Scientist: The target is a phosphoribulokinase/uridine kinase domain-containing protein from Alteromonas: MKVVAISGISGCGKTSLVKTLSHSLSCPSVLFDDFVDDQTYPKDIKKWVTNGANVLDVETPRMDKALLELVSRSEAEYIFVEEPFGKCREPISALIDKVVLLDMPLEICLSRVIQRNIAQSGLDSSENIKQYLVKYNEFLRDAYIKTNMQTRGTSDLILNKVQSVEALEESVIQWLRAGANYQTF

The starting nanobody, numbered sequentially along its chain, is: QVQLQESGGGVVGPGGSLRLACAFSGRTSGILLSAWFRQTPGEERDFVAAIVSSNGLTSYGDFVEGRFTITRDNAKNTVNLQMNFLKPEDTADYYCAASRQPRLSRNADYWGQGTQVTVSS

In silico complex, binder last:
Amino acid sequence: MKVVAISGISGCGKTSLVKTLSHSLSCPSVLFDDFVDDQTYPKDIKKWVTNGANVLDVETPRMDKALLELVSRSEAEYIFVEEPFGKCREPISALIDKVVLLDMPLEICLSRVIQRNIAQSGLDSSENIKQYLVKYNEFLRDAYIKTNMQTRGTSDLILNKVQSVEALEESVIQWLRAGANYQTF
Amino acid sequence: QVQLQESGGGVVGPGGSLRLACAFSGRTSGILLSAWFRQTPGEERDFVAAIVSSNGLTSYGDFVEGRFTITRDNAKNTVNLQMNFLKPEDTADYYCAASRQPRLSRNADYWGQGTQVTVSS
């Protein structure tokens, strides 16, 4: 069994890729987004970003326990983890074998987040997008740059070409079967 | 290269307590995960608790409901399971397991022989 983290900023496609890999390989998954709450990030998020957006300050204790239980129960060949920050956070890094970074351009990620908000919100989508763009300009863009820089150093596979989720999946599967050595496409 | 030996099992009344110990011997460096499992006759092994050696992260099976505590004693090279408020449903063989990799299930690197816990009603 290998525990494989799919990492990257919001809109890079990590959730879709985790779900597709989990389905195609009949392997369990754990999603960061399922464990985010009002204590996950520092309360003064602008100050956190200004000070370097240290990913060690991002905490998901229920996710950490869920992954530990899953690695203790599962006999699957892989466990796929949606984990934005690679092996950079404690205590979860002790449970992760390999990191795939989806190092997508910021403008592509932003476009995908906007499209997702339109699809999910219906009539309220313009206000949700406005609020997101205000936060994006204030601090999220800088947070994404800084956290992505921290994540690159622990990444075993870096995928930086804009491709379909199916193409990304094939690349990950081929890489896993070839021994999961450090690689950049 | 690592041997695991459980101790501390026995017979106890409902609501009682037991402390299980798993002693590690041999080449014990590099063990990442340690755990306790239990098994009743005719059933699959069930996850009880796990602990990460490097940072002390713990997780428990849902049936534990806060009644058990896993700890690692590095000085004695043991992994212990304190079991409180025992119920007849806790009657099982208890096994310790260890791995050098982030996995434990049936393919853990090392298994103990088991110790019987009986909670008599």
């Amino acid at each position: 069994m290998k525990v494989v983290a799919i990492s990257g900023i919001s809109g890079c496609g990590k959730t879709s890729l985790v779900k597709t890999l989990s389905h195609s390989l009949s392997c369990p998954s754990v999603l960061f987004d399922d464990f985010v709450d009002d204590q996950t990030y520092p309360k003064d998020i602008k100050k956190w970003v200004t000070n370097g957006a240290n990913v060690l300050d991002v905490e998901t204790p229920r996710m950490d326990k869920a992954l530990l239980e899953l690695v203790s129960r599962s006999e699957a060949e892989y466990i796929f983890v949606e984990e934005p920050f690679g092996k950079c956070r404690e205590p979860i890094s002790a449970l992760i074998d390999k990191v795939v970074l989806l190092d997508m351009p910021l403008e592509i990620c932003l476009s995908r987040v906007i499209q997702r908000n339109i699809a999910q919100s219906g009539l309220d989508s313009s206000e949700n997008i406005k609020q997101y763009l205000v936060k994006y300009n204030e601090f999220l863009r800088d947070a994404y740059i800084k956290t992505n820089m921290q994540t690159r150093g622990t990444s075993d596979l870096i995928l930086n070409k804009v491709q379909s989720v199916e193409a990304l999946e094939e690349s990950v599967i081929q890489w896993l079967r070839a021994g999961a050595n450090y690689q950049t496409f | 290269q690592v041997q695991l030996q459980e101790s501390g099992g026995g017979v106890v009344g409902p609501g009682g307590s037991l402390r299980l110990a798993c002693a590690f011997s041999g080449r014990t460096s590099g063990i990442l995960l340690s755990a306790w499992f239990r098994q009743t006759p005719g059933e699959e092994r069930d996850f009880v608790a796990a602990i990460v050696s490097s940072n002390g992260l713990t997780s428990y099976g849902d049936f534990v409901e806060g009644r058990f505590t896993i700890t690692r004693d590095n000085a004695k090279n043991t992994v212990n399971l304190q079991m409180n408020f025992l119920k007849p449903e806790d009657t099982a063989d208890y096994y310790c397991a260890a791995s050098r990799q982030p996995r434990l299930s049936r393919n853990a690197d090392y298994w103990g022989q088991g110790t019987q816990v009986t909670v008599s009603s």

Colleague: Every structure and binding effect here is computed, not measured.

Scientist: In CDR3, Pro102 rests on target Leu95 and Asp97, Ser105 hydrogen-bonds to target Ser72 backbone to backbone, and Arg106 forms a salt bridge with target Glu75. Would P102Y+S105G+R106L outcompete the starting sequence?

Colleague: No, it is predicted to lose badly. Gly105 keeps its bond, Leu106 trades the salt bridge for a backbone hydrogen bond, and Tyr102 gains target Ala94 but leaves Asp97. Tyrosine may fit poorly there, though no swap is isolated.

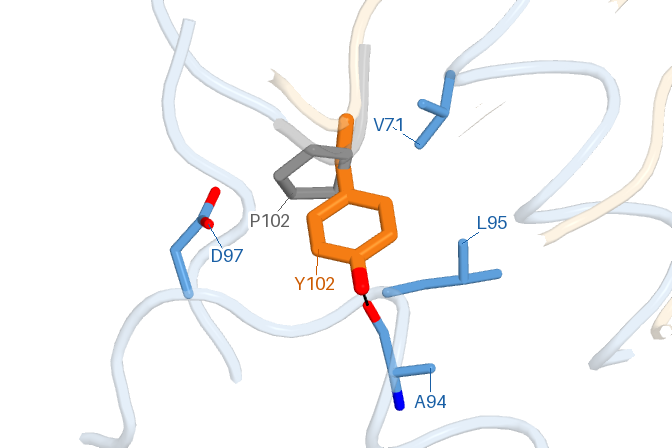
P102Y near target Ala94, Leu95 and Asp97, with the old side chain gray, the new one orange and target residues blue. In every panel, a dashed line is a polar contact in that particular model; only those that persist from model to model count as bonds in the text.

Scientist: CDR1's Leu32 has no steady contact, while CDR2's Ser59 hydrogen-bonds to the target Lys65 backbone and touches target Leu68 and Glu69. Would dropping L32P+S59Q mean missing a better binder?

Colleague: No, drop it; predicted binding declines steeply, and no reliable pose emerges. Glutamine may be too long against that helix, or proline may distort CDR1.

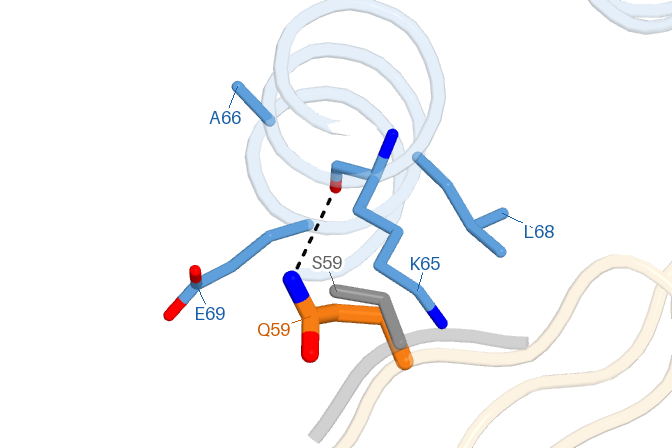
S59Q beside target Lys65, Leu68 and Glu69.

Scientist: CDR2's Leu57 lies against target Asp64, Leu68 and Pro91. CDR3's Leu104 touches target Ser72 and pairs backbones with target Val71. How does L32F+L57A+L104N affect the favourability of binding?

Colleague: It goes down sharply in the prediction, with no dependable placement. Ala57 and Asn104 both give up hydrophobic surface, a plausible cost, though Phe32 could contribute.

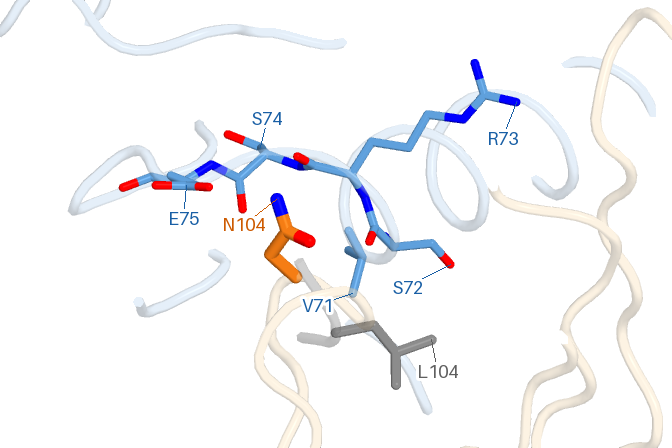
L104N beside target Val71, Ser72 and Arg73.

Scientist: Leu57's neighbour Thr58 only grazes target Lys65 and Leu68. Is binding preserved in L57N+T58I+S105G?

Colleague: No, it is predicted to be greatly reduced, and the complex is uncertain. I suspect polar asparagine is a poor cover for target Leu68 and Pro91.

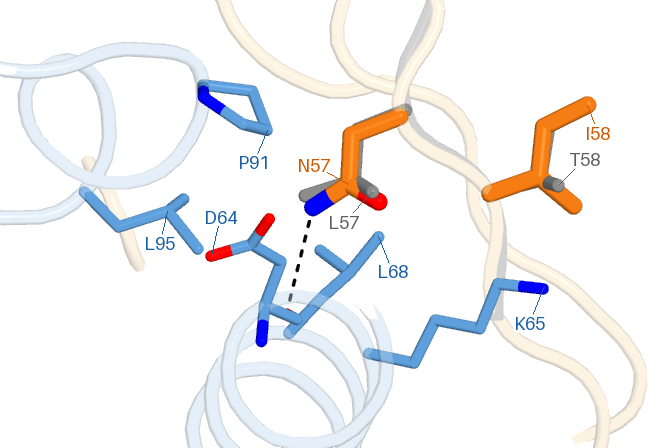
L57N and T58I near target Asp64, Lys65, Leu68 and Pro91.

Scientist: CDR2's Val52 touches target Leu68, and Arg106 pairs with target Glu75. Does V52I+R106L impair binding?

Colleague: No, it improves predicted binding and becomes the parent sequence. Ile52 reaches target Leu95 as well as Leu68, while Leu106 holds Glu75 through a backbone hydrogen bond. The extra hydrophobic contact probably helps, and the salt bridge appears dispensable.

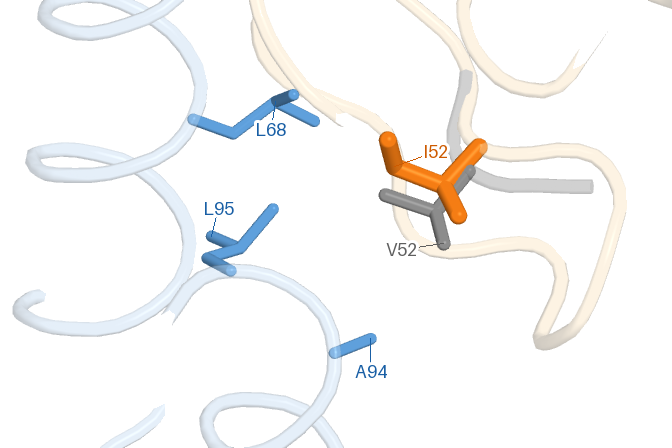
V52I near target Leu68, Ala94 and Leu95.

Scientist: CDR1's Leu33 brushes target Leu68, Val71 and Ser72. Thr58 and Ser59 face target Lys65, and Leu104 meets target Val71 and Ser72. Would L33M+T58R+S59R+L104R outcompete the parent sequence?

Colleague: No, it would plausibly lose by a wide margin, as the prediction finds no convincing pose. The arginines add bulk and positive charge, possibly unwelcome near target Lys65.

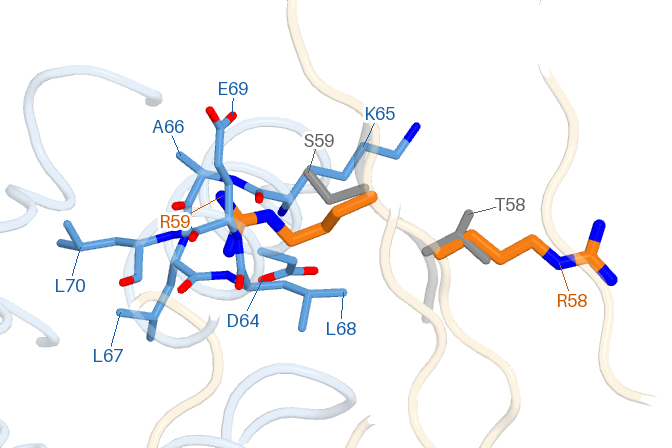
S59R and T58R near target Lys65, Leu68 and Glu69, overlaid on the parent's pose.

Scientist: In CDR2, Ala50 touches target Leu68, while Asn55 and Ser59 hydrogen-bond to the backbones of target Pro91 and Lys65, respectively. CDR3's Asn107 has no steady partner. I'm tempted to drop A50P+N55S+S59T+N107L. Would I miss a better binder?

Colleague: Yes, it is predicted to bind better, and it becomes the parent sequence. Pro50 adds target Ser72, Thr59 sits against target Leu68 and Glu69, and Leu107 finds target Met1 and Glu75. Both hydrogen bonds disappear, as does binder Arg103's salt bridge to target Asp97. Broader packing may outweigh those losses, but the credit is shared.

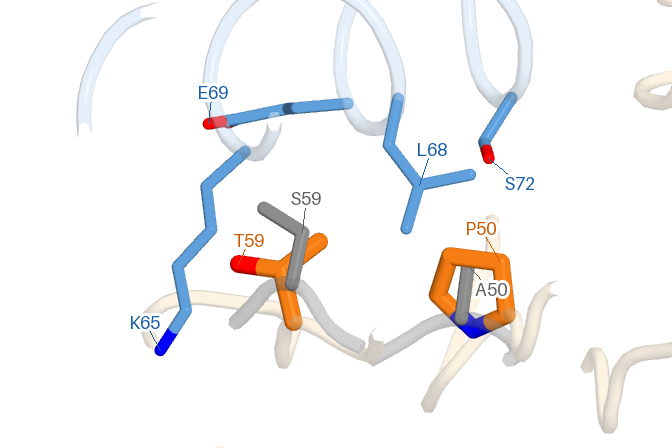
S59T and A50P beside target Lys65, Leu68, Glu69 and Ser72.

Scientist: Ile52 contacts target Leu68 and Leu95, Pro102 target Leu95 and Asp97, and Leu106 target Glu75. Arg103 skims target Met1 and Val71. What does I52V+P102W+R103I+L106R do to the favourability of binding?

Colleague: Computed favourability falls a long way, without a trustworthy pose. Val52 and Arg106 both suited the starting complex, so suspicion falls on bulky Trp102 or on Ile103.

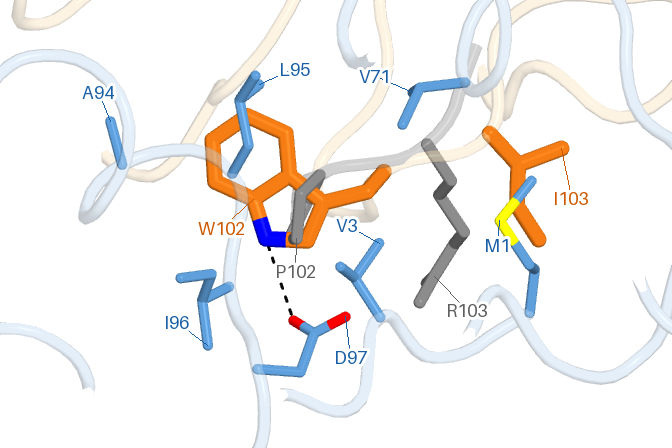
P102W and R103I near target Met1, Val3, Leu95 and Asp97.

Scientist: Leu32 now grazes target Ala94, Leu57 covers target Asp64, Lys65, Leu68 and Pro91, and Leu106 meets target Glu75. Is binding preserved in L32I+L57F+L106R?

Colleague: Preserved and improved, the prediction says, so this becomes the parent sequence. Phe57 covers the same residues, Arg106 restores the salt bridge, and Ile32 stays marginal. Binder Thr59 gains a hydrogen bond to target Glu69, while binder Leu33 loses its packing against target Leu95. The ring may fill its patch better, though the charge pair could also help.

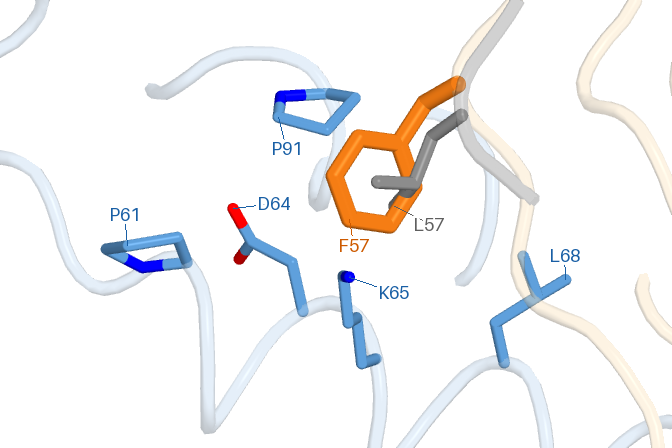
L57F near target Asp64, Lys65, Leu68 and Pro91.

Scientist: Pro50 sits against target Leu68 and Ser72, and Ile52 against target Leu95. Does P50N+I52L impair binding?

Colleague: Yes, predicted binding is badly impaired, and the pose is unresolved. Asparagine brings polarity next to Leu68, and leucine branches differently from isoleucine; either might spoil the fit.

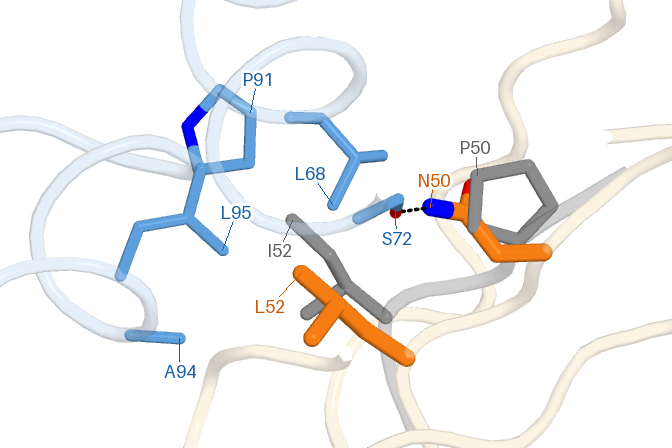
I52L and P50N near target Leu68, Ser72 and Leu95.

Scientist: Take those same positions, plus Ile32 near target Ala94 and Arg106 on target Glu75. Would I32F+P50L+I52R+R106A outcompete the parent sequence?

Colleague: No, it is expected to lose heavily, with no credible docking. Arg52 would put a charge against hydrophobic target Leu95, and Leu50 may crowd the helix.

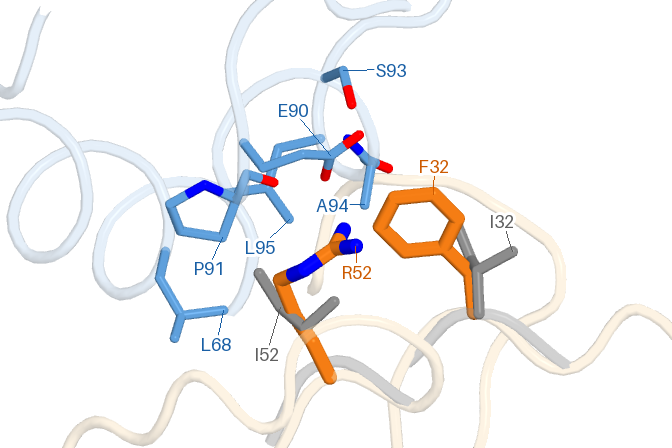
I52R and I32F near target Leu68, Ala94 and Leu95, overlaid on the parent's pose.

Scientist: Phe57 covers the patch around target Leu68 and Pro91, with Thr58 at its edge. Leu104 holds target Val71 and Ser72, and Arg106 target Glu75. Would dropping F57M+T58V+L104I+R106K cost me a better binder?

Colleague: No, drop it; predicted binding declines. Met57, Val58 and Ile104 keep their partners, but Lys106 forms no salt bridge. Binder Ser105 shifts its bond from target Ser72 to Ser74, and binder Leu107 leaves target Met1. That CDR3 rearrangement or the missing ring could be responsible.

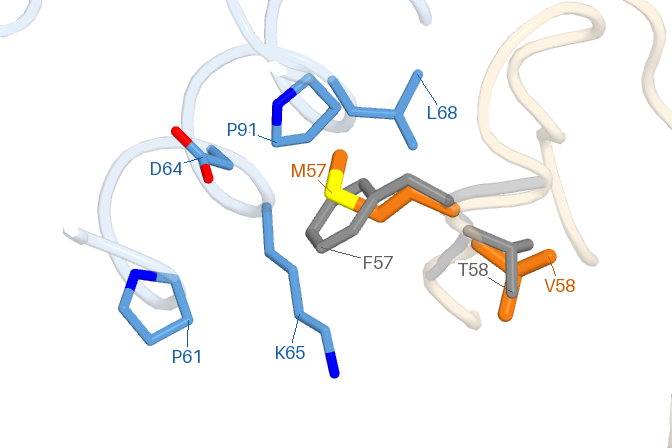
F57M and T58V near target Asp64, Lys65, Leu68 and Pro91.

Scientist: Ile32 brushes target Ala94, Thr59 hydrogen-bonds to target Glu69, CDR3's Arg100 has no steady contact, and Ser105 meets target Ser72 and Arg73. How does I32L+T59S+R100E+S105G affect the favourability of binding?

Colleague: It is essentially unaffected in the prediction, so the parent sequence stays. Ser59 keeps the Glu69 bond, Gly105 keeps the Ser72 backbone bond, Leu32 stays marginal, and Glu100 finds no steady partner. Those bonds need only a hydroxyl and a main chain, which probably explains the tolerance.

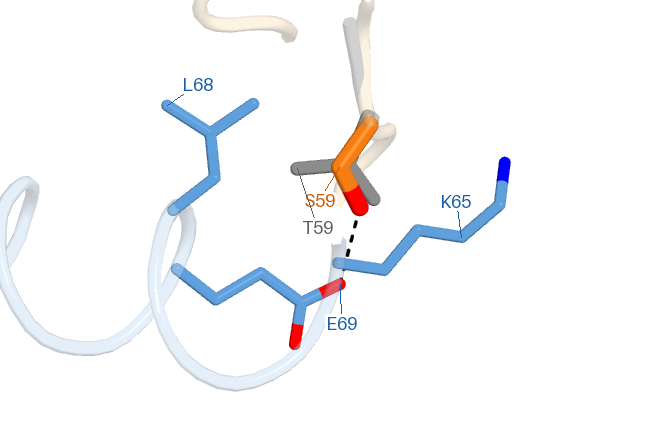
T59S beside target Lys65, Leu68 and Glu69.

Scientist: Pro50 and Phe57 both contact target Leu68, which Thr58 just brushes. Is binding preserved in P50L+F57V+T58F?

Colleague: No, modelled binding is far weaker, with no settled arrangement. Valine may be too short to replace the ring, while the other swaps add bulk that might not fit.

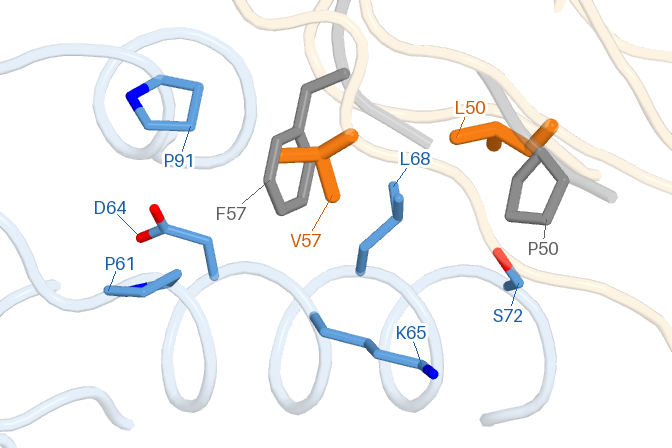
F57V and P50L near target Lys65, Leu68, Ser72 and Pro91.

Scientist: Thr59 bonds to target Glu69, Arg103 skims target Met1 and Val71, and Leu107 lies against target Met1 and Glu75. Does T59K+R103L+L107N impair binding?

Colleague: Yes, severely by this prediction, which cannot place the binder reliably. Lys59 might seem a match for Glu69, but it removes the hydroxyl and sits near target Lys65. Losing Arg103 or Leu107 may matter too.

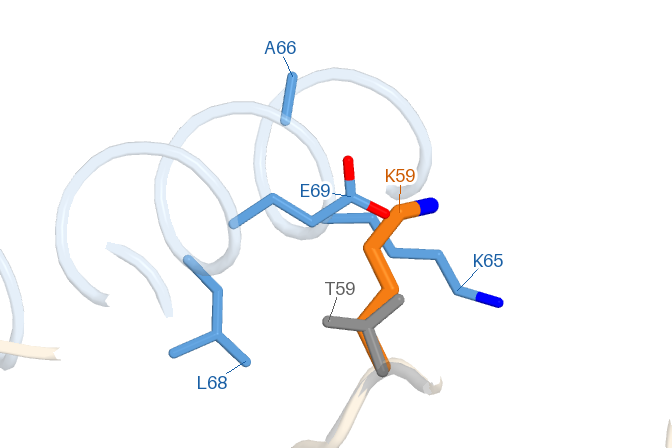
T59K near target Lys65, Leu68 and Glu69, overlaid on the parent's pose.

Scientist: Ile52 touches target Leu95, Phe57 covers target Leu68 and Pro91, and Pro102 meets target Val3, Leu95 and Asp97. Would I52E+F57S+P102S outcompete the parent sequence?

Colleague: No, it is predicted to fall far behind, without a clear pose. Every swap makes a nonpolar side chain polar or charged, probably leaving the target's hydrophobic surface poorly covered.

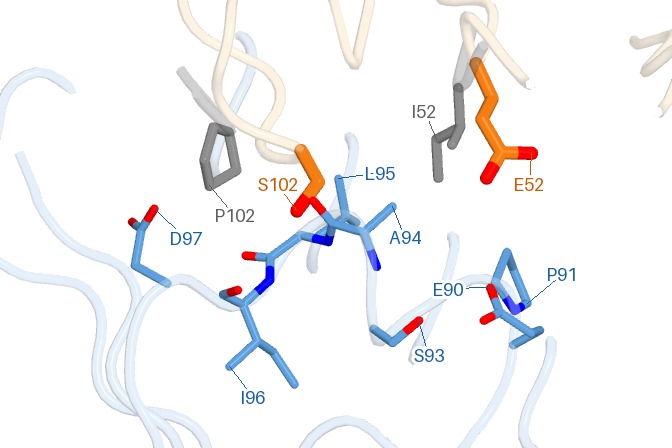
P102S and I52E near target Pro91, Leu95 and Asp97, overlaid on the parent's pose.

Scientist: Leu33 lightly touches target Leu68 and Val71, Arg103 skims target Met1 and Val71, and Arg106 pairs with target Glu75. Would dropping L33N+R103E+R106K mean missing a better binder?

Colleague: No, drop it; predicted binding declines greatly and the pose is in doubt. The light contacts at 33 and 103 don't explain so large a loss. Those residues may support the loops, or Glu103 may repel target Asp97.

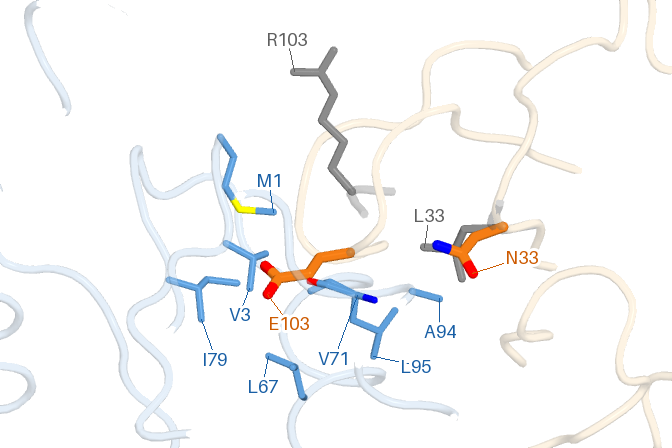
R103E and L33N near target Met1, Val3, Val71 and Leu95, overlaid on the parent's pose.

Scientist: Which design comes out best overall?

Colleague: The one carrying L32I+A50P+V52I+N55S+L57F+S59T+N107L. It is predicted to bind far better than the start, with a confidently modelled interface: QVQLQESGGGVVGPGGSLRLACAFSGRTSGIILSAWFRQTPGEERDFVAPIISSSGFTTYGDFVEGRFTITRDNAKNTVNLQMNFLKPEDTADYYCAASRQPRLSRLADYWGQGTQVTVSS

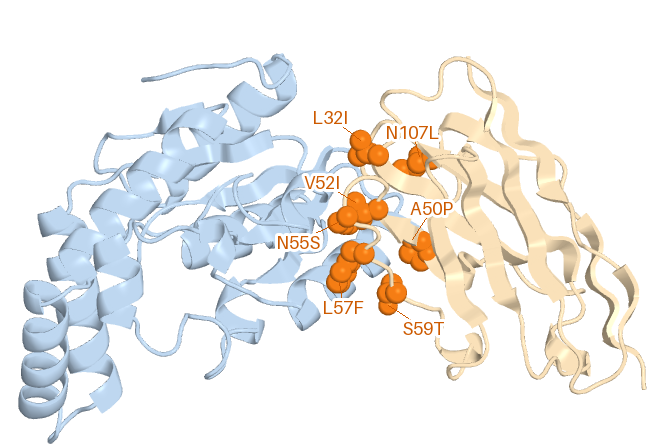
The final complex, with the target pale blue, the binder pale orange and side chains that differ from the start as orange spheres.

Scientist: So what does this target want from a binder?

Colleague: The predictions favor hydrophobic cover for target Leu68, Pro91 and Leu95: a compact proline at binder position 50, isoleucine at 52, a large nonpolar residue such as phenylalanine at 57, and proline at 102. Position 59 suits threonine or serine, whose small hydroxyl side chains reach target Glu69.

In CDR3, they favor backbone bonds from 104 and 105 to target Val71 and Ser72, arginine or leucine at 106 against target Glu75, and leucine at 107 against target Met1. Framework Asp46 pairs with target Arg73 and Phe47 lies along that helix, though neither is varied.

They disfavor small or polar residues at 57, charge at 52, long side chains at 59, larger ones at 50, and replacing Pro102, Leu33 or Arg103. Because the swaps always come in groups, each preference is an inference.